A tryptophan sits in a loop near the end of the target chain, just past a strand that offers its backbone for pairing. The target is the Siphovirus-type tail component C-terminal domain-containing protein from Veillonella seminalis, or possibly one domain of it, and the binder is a 70-residue minibinder. Every structure and outcome here comes from prediction, not measurement.

Target: MEVTKAPMVVHNLGSVDTPMTFRLIPKKEMPAVTIWHEEMKKHMKLSDALLIAPRMAMVNTKEGTVWRDEANSINTFSGQFLSAVPGKNTFFYTGGAGRIEISFTNRWFL

Starting binder: DISLTLSKKEDLAFLKKLAKEAKSKGQTMSVRNIFDIGDDGTISATVIINIDGNNYYEIPVLPDDDDDDN

The binder's second strand pairs with the target from Gly98 to Asn106, while its first helix rests against target His11, Leu13 and Trp108. Each mutant is made from the working design, the best so far.

## Mutant 1: Phe35Ile, Asp39Ser

Binder Phe35, on the pairing strand, lies against target Met8, Val10 and Ile102, and loop residue Asp39 forms a salt bridge with target Lys27. For binding, these edits presumably leave the mutant on par with the working design, which stays. Ile35 loses Val10 but keeps the other two, and Ser39 gives up the bridge. A smaller hydrophobic side chain seems adequate at 35, and the bridge dispensable.

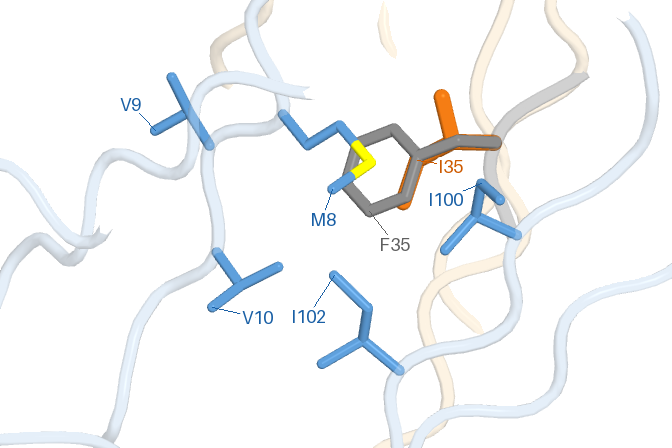
Phe35Ile beside target Met8, Val10 and Ile102, with the old side chain gray, the new one orange and target residues blue. The close-ups each come from a single predicted structure, whose polar contacts are dashed; the text counts only contacts that most of the models share.

## Mutant 2: Ile34Phe, Gly38Leu, Ile43Arg

On the pairing strand, binder Ile34 rests on target Arg99 and Glu101, and Gly38 grazes target Ala97. Ile43, on the third strand, skims target Ala6 to Met8. Predicted binding trails the working design, and the edits are dropped. Phe34 and Leu38 keep the same partners, and Arg43 adds a hydrogen bond to the Ala6 backbone. The contacts do not explain the decline.

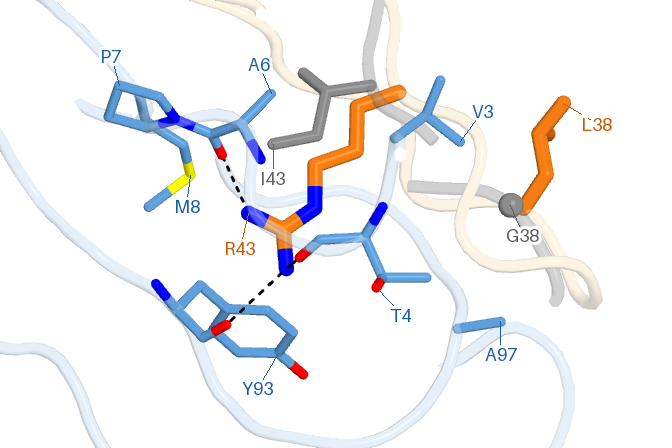
Ile43Arg and Gly38Leu with target Ala6, Pro7, Met8 and Ala97.

## Mutant 3: Lys23Trp, Asp36Glu

Binder Lys23, in the helix, leans on target Trp108, and Asp36 forms a salt bridge with target Arg99. The modelled interface is likely equal to that of the working design, which stands. Trp23 still meets Trp108, and Glu36 keeps the bridge while also packing against Arg99. Either acid appears to serve at 36.

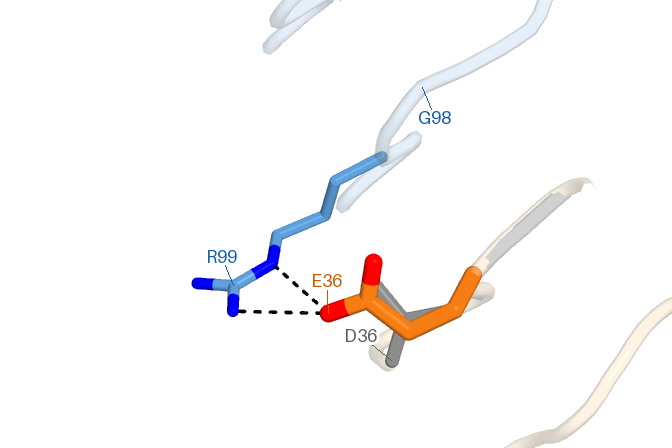
Asp36Glu with target Gly98 and Arg99.

## Mutant 4: Val31Leu, Pro60Lys, Asp69Thr

Binder Val31 packs against target Phe104 and pairs with its backbone. Pro60, on the fourth strand, and Asp69, in the tail, have no lasting target contact. With these edits the binder is predicted to hold the target more tightly, and this becomes the working design. Leu31 keeps both interactions. It may fit Phe104 more snugly, but the distant edits could equally contribute through folding or charge.

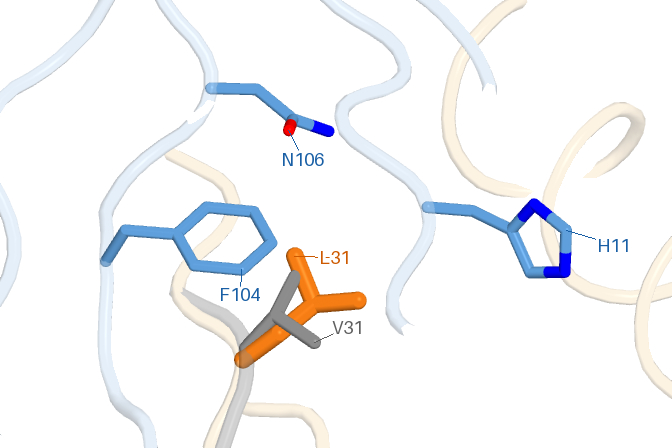
Val31Leu with target His11, Phe104 and Asn106.

## Mutant 5: Leu15Val, Lys16Gln, Phe35Glu

In the helix, binder Leu15 covers target His11 and Leu13, and Lys16 brushes Leu13. Phe35 occupies the patch of target Met8, Val10 and Ile102. These edits presumably make the mutant an inferior binder, so the working design stays. Val15 no longer reaches His11, and Glu35 loses Val10 and Ile102, lying against Met8 and target Ile100. A carboxylate probably pays to shed water among these hydrophobic residues, though the shorter Val15 may also cost something.

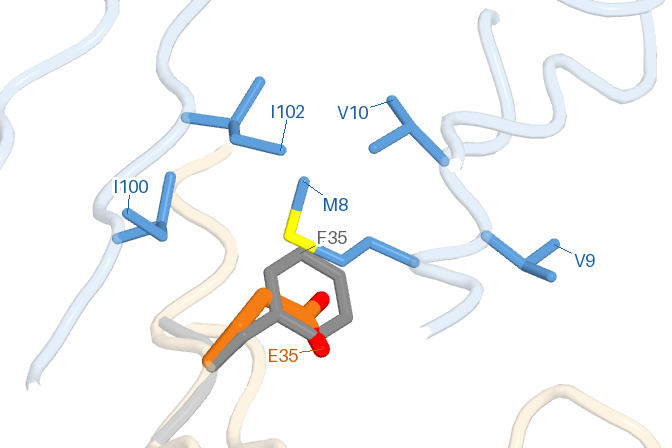
Phe35Glu with target Met8, Val10, Ile100 and Ile102.

## Mutant 6: Phe35Lys, Gly41Asp

Besides its hydrophobic contacts, binder Phe35 pairs with the backbone of target Ile100. Gly41, on the third strand, only grazes target Thr4. Computed binding falls far behind the working design, and both edits are discarded. No reliable bound arrangement emerges, so new contacts cannot be read. The result fits a patch that disfavors either charge at 35, although replacing the glycine could also strain the fold.

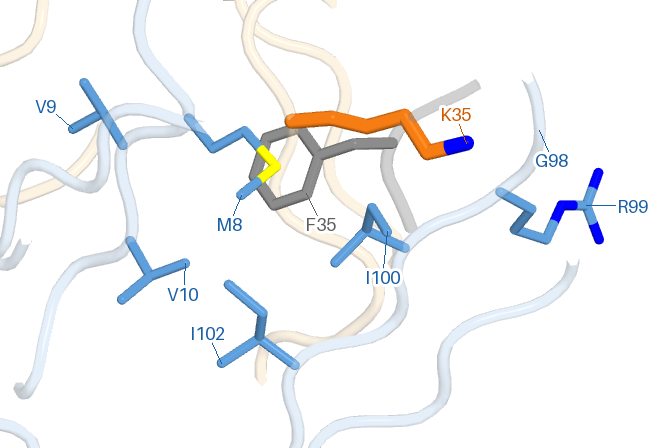
Phe35Lys, laid onto the earlier design's pose, with target Met8, Val10 and Ile102.

## Mutant 7: Leu12Met, Leu31Tyr

Binder Leu12 sits on target His11, and Leu31 on target Phe104. The predicted interface is likely poorer than that of the working design, which is kept. Met12 retains His11. Tyr31 touches target Leu13, Phe104 and Asn106, hydrogen bonding to the last, while binder Leu15 loses Leu13. The ring may crowd the place where helix and strand meet the target.

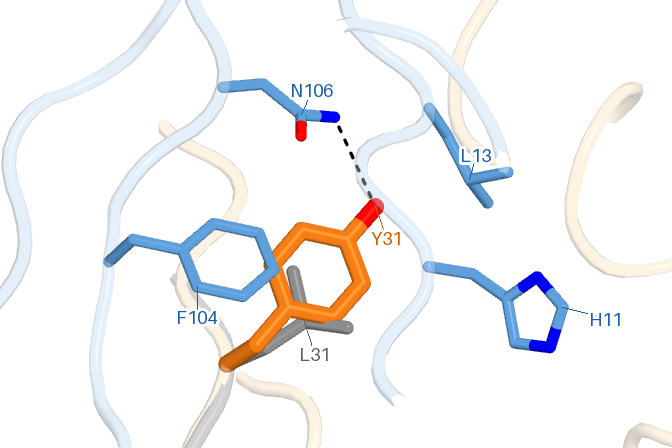
Leu31Tyr with target Leu13, Phe104 and Asn106.

## Mutant 8: Leu31Val, Asp39Glu

Binder Leu31 contacts target Phe104, and Asp39 bridges to target Lys27. The mutant is expected to bind much as before, and the working design is unchanged. Val31 keeps Phe104, while Glu39 trades the bridge for contact with target Ala97. Since valine returns without an evident cost, leucine alone may not explain the gain in mutant 4.

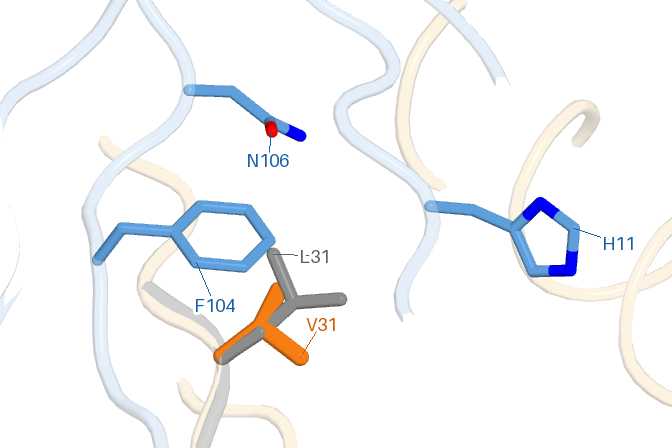
Leu31Val with target His11, Phe104 and Asn106.

## Mutant 9: Lys23Arg, Gly38Ala

Binder Lys23 lies against target Trp108, and Gly38 is at the fringe of target Ala97. These edits presumably make the binder superior, and both enter the working design. Arg23 keeps Trp108 and adds a hydrogen bond to the backbone of target Phe109, while Ala38 remains peripheral. A guanidinium group can lie against an aromatic ring while donating hydrogen bonds, a plausible source of the gain, though alanine might also stiffen the strand.

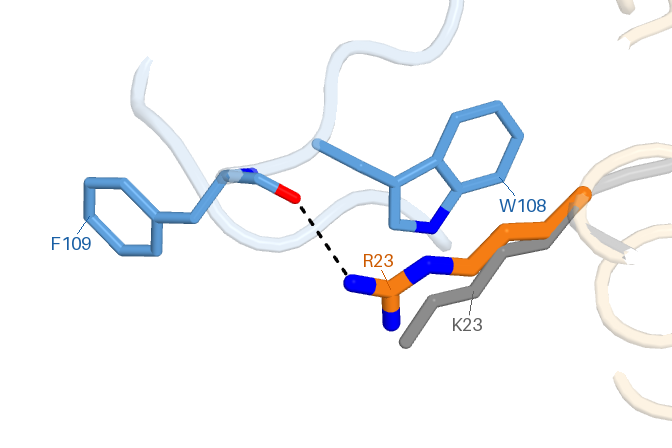
Lys23Arg with target Trp108 and Phe109.

## Mutant 10: Ser24Ala, Asn33Leu, Asp39Glu

Binder Ser24, in the helix, stays clear of the target, and Asp39 pairs with target Lys27. Asn33 touches target Val10 and Ile102, and its side chain hydrogen bonds to the Ile102 backbone. Modelled binding trails the working design, so nothing carries forward. Leu33 keeps Val10 and the strand pairing but cannot make the side-chain bond. Glu39 again shifts to target Ala97, which was tolerated in mutant 8, making the lost amide the likelier cause.

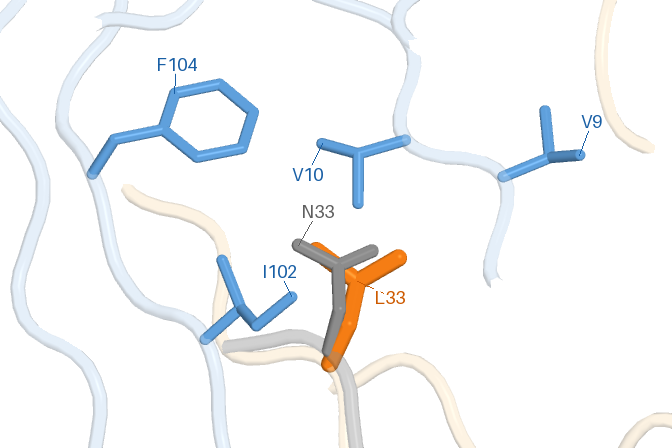
Asn33Leu with target Val10 and Ile102.

## Mutant 11: Ile34Tyr, Asp36Arg

Binder Ile34 spans target Arg99 and Glu101, and Asp36 neutralizes Arg99. The computed interface is likely far worse than that of the working design, and the pair is dropped. Tyr34 holds only Glu101, and Arg36 makes just glancing contact with Arg99. Replacing a salt bridge with like charges probably hurts, though an aromatic residue at 34 also accompanied the decline in mutant 2.

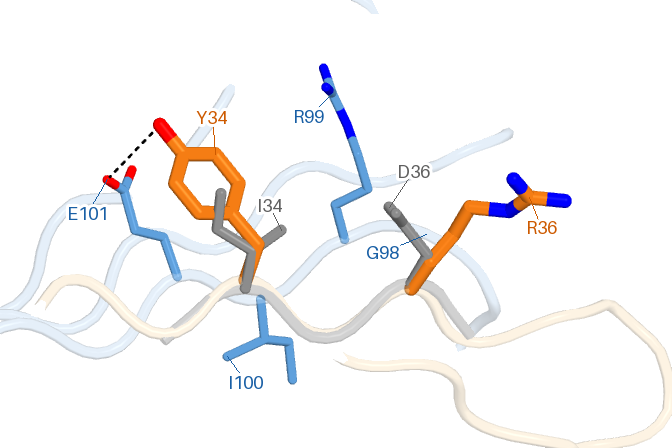
Ile34Tyr and Asp36Arg with target Arg99 and Glu101.

## Mutant 12: Asn54Glu

Binder Asn54, on the fourth strand, makes no stable contact with the target. With this edit, binding is predicted to tighten, and the working design takes it up. Glu54 is also away from the target, but binder Ile37 now reaches target Ala6, and Ile43 reaches target Pro7. The effect appears indirect, perhaps through the way the binder's sheet settles.

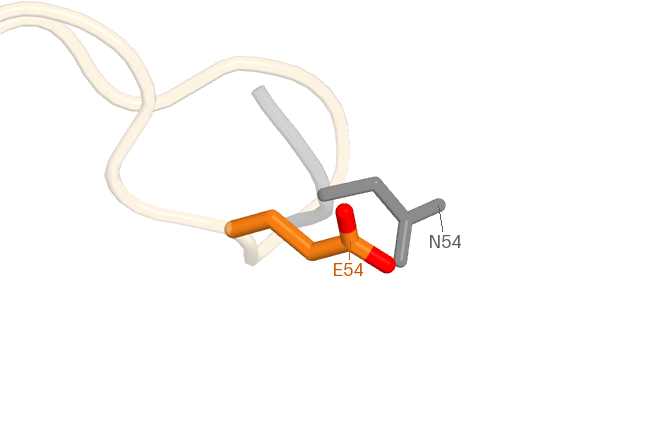
Asn54Glu, with no target residue near enough to be drawn.

## Mutant 13: Ser30Thr, Asn55Val, Tyr56Lys

Binder Ser30 hydrogen bonds to target Thr105, while Asn55 and Tyr56 lie off the interface on the fourth strand. These edits presumably yield a superior binder, which becomes the working design. Thr30 keeps the bond, although binder Ile37 and Ile43 lose their contacts around target Ala6 and Pro7. Threonine and valine both favor strands, so a steadier sheet is possible, but no single edit can be credited.

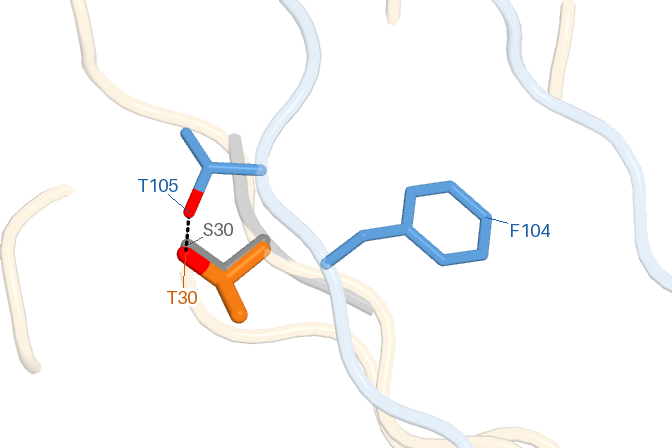
Ser30Thr with target Phe104 and Thr105.

## Mutant 14: Lys16Arg, Thr28Ile, Ile43Lys

Binder Lys16 brushes target Leu13, loop residue Thr28 skims target Thr105, and Ile43 rests on target Thr4. Predicted binding resembles that of the working design, which is retained. Arg16 and Ile28 remain marginal, and Lys43 exchanges Thr4 for a hydrogen bond to the backbone of target Pro7. These rim positions seem to have some latitude.

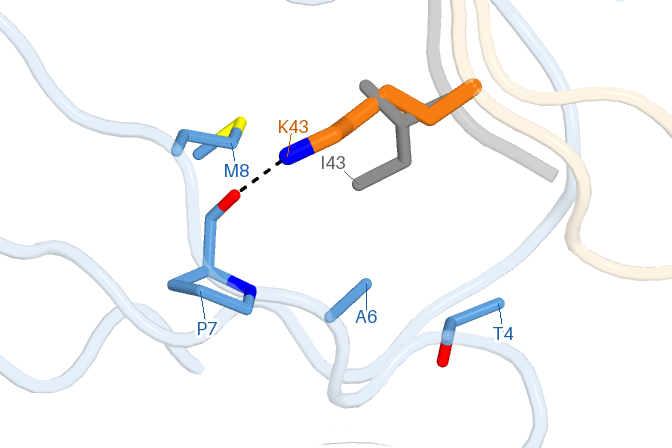
Ile43Lys with target Thr4 and Pro7.

## Mutant 15: Ala19Phe, Arg23Tyr, Ile37Val

Binder Ala19 sits against target Leu13, Arg23 engages target Trp108 and Phe109, and Ile37 packs against target Tyr93. The modelled interface is likely much poorer than that of the working design, so the edits are set aside. Phe19 spreads across target Leu13, Gly14, Asn106 and Trp108. Tyr23 loses the Phe109 bond, and Val37 keeps Tyr93 while adding target Ala97. Binder Leu15 leaves target His11, suggesting that bulk at 19 displaces the helix.

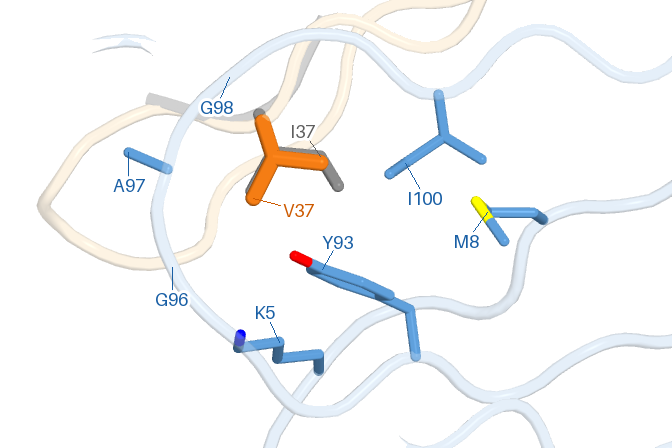
Ile37Val with target Tyr93, Ala97 and Gly98.

## Mutant 16: Leu12Lys, Ala19Lys, Ile37Tyr

Binder Leu12, Ala19 and Ile37 contact target His11, Leu13 and Tyr93, respectively. The mutant is expected to bind more loosely, and the working design stays. Lys12 keeps His11, Lys19 reaches target Trp108 and bonds to the Leu13 backbone, and Tyr37 adds target Lys5, Ala6, Met8 and Ile100. Binder Leu31 loses Leu13. Despite the extra contacts, a large residue at 19 may again disturb the helix, though the edits cannot be separated.

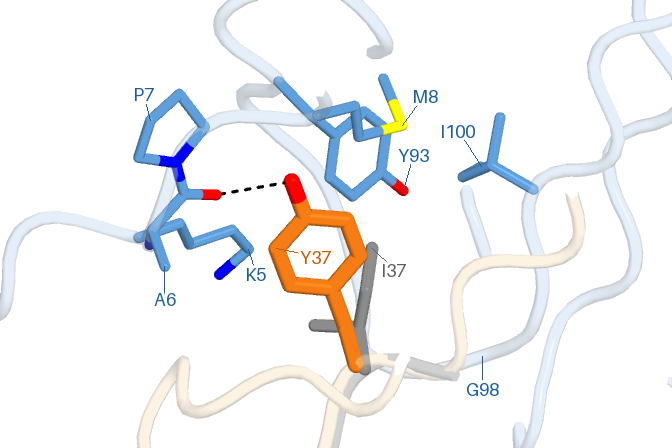
Ile37Tyr with target Lys5, Ala6, Met8, Tyr93 and Ile100.

## Mutant 17: Ile2Val, Arg23Lys, Ile51Thr

Binder Ile2 and Ile51, on the first and third strands, are away from the target, while Arg23 holds target Trp108 and Phe109. These edits presumably leave the binder inferior, and they are not kept. Lys23 retains Trp108 but loses the Phe109 bond. That agrees with mutant 9, although trimming two isoleucines could also loosen the binder's fold.

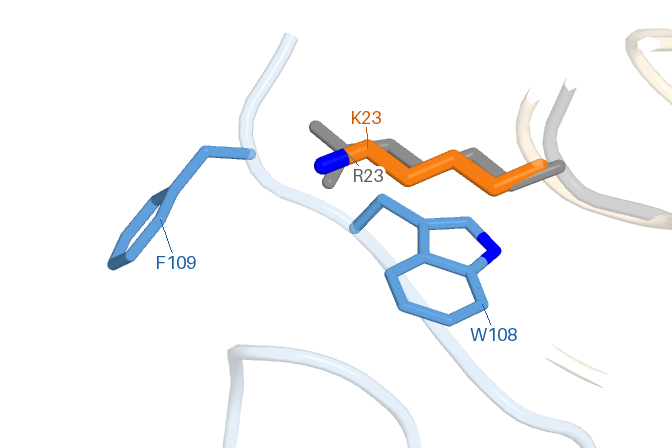
Arg23Lys with target Trp108 and Phe109.

## The overall best

Mutant 13 is the best design, with a confidently modelled interface and predicted binding far better than at the start. It carries Lys23Arg, Ser30Thr, Val31Leu, Gly38Ala, Asn54Glu, Asn55Val, Tyr56Lys, Pro60Lys and Asp69Thr.

Final binder: DISLTLSKKEDLAFLKKLAKEARSKGQTMTLRNIFDIADDGTISATVIINIDGEVKYEIKVLPDDDDDTN

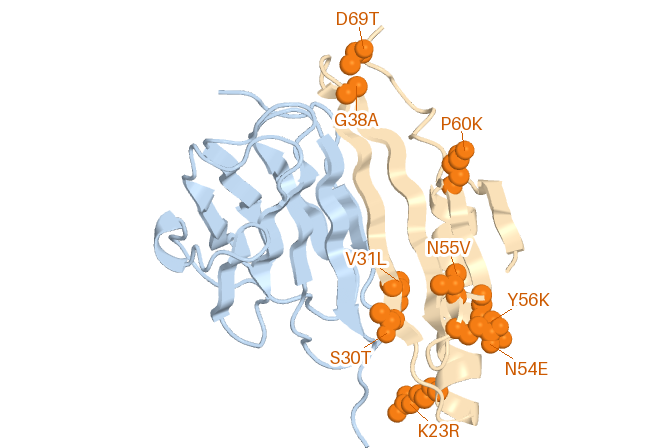
The final complex, with the target pale blue, the binder pale orange and side chains that differ from the start as orange spheres.

## What the target wants

The predictions favor a binder strand that pairs with target Gly98 to Asn106. Along it, they favor a hydroxyl at binder position 30 for target Thr105, leucine or valine at 31 for Phe104, and asparagine at 33 for the Ile102 backbone. Position 35 suits a hydrophobic side chain against target Met8 and Ile102, and 36 an acid facing Arg99. Isoleucine remains the best-supported choice at 34 and 37.

In the helix, the predictions favor leucines at 12 and 15 over target His11, alanine at 19 against Leu13, and arginine at 23 for Trp108 and the Phe109 backbone. The binder's fourth strand also seems to matter, despite lying off the interface.

They disfavor charge at 35, a positive residue at 36, bulk at 19 and aromatic rings at 31 or 34, though each was tried only alongside other edits. Extra contacts alone do not reliably improve predicted binding.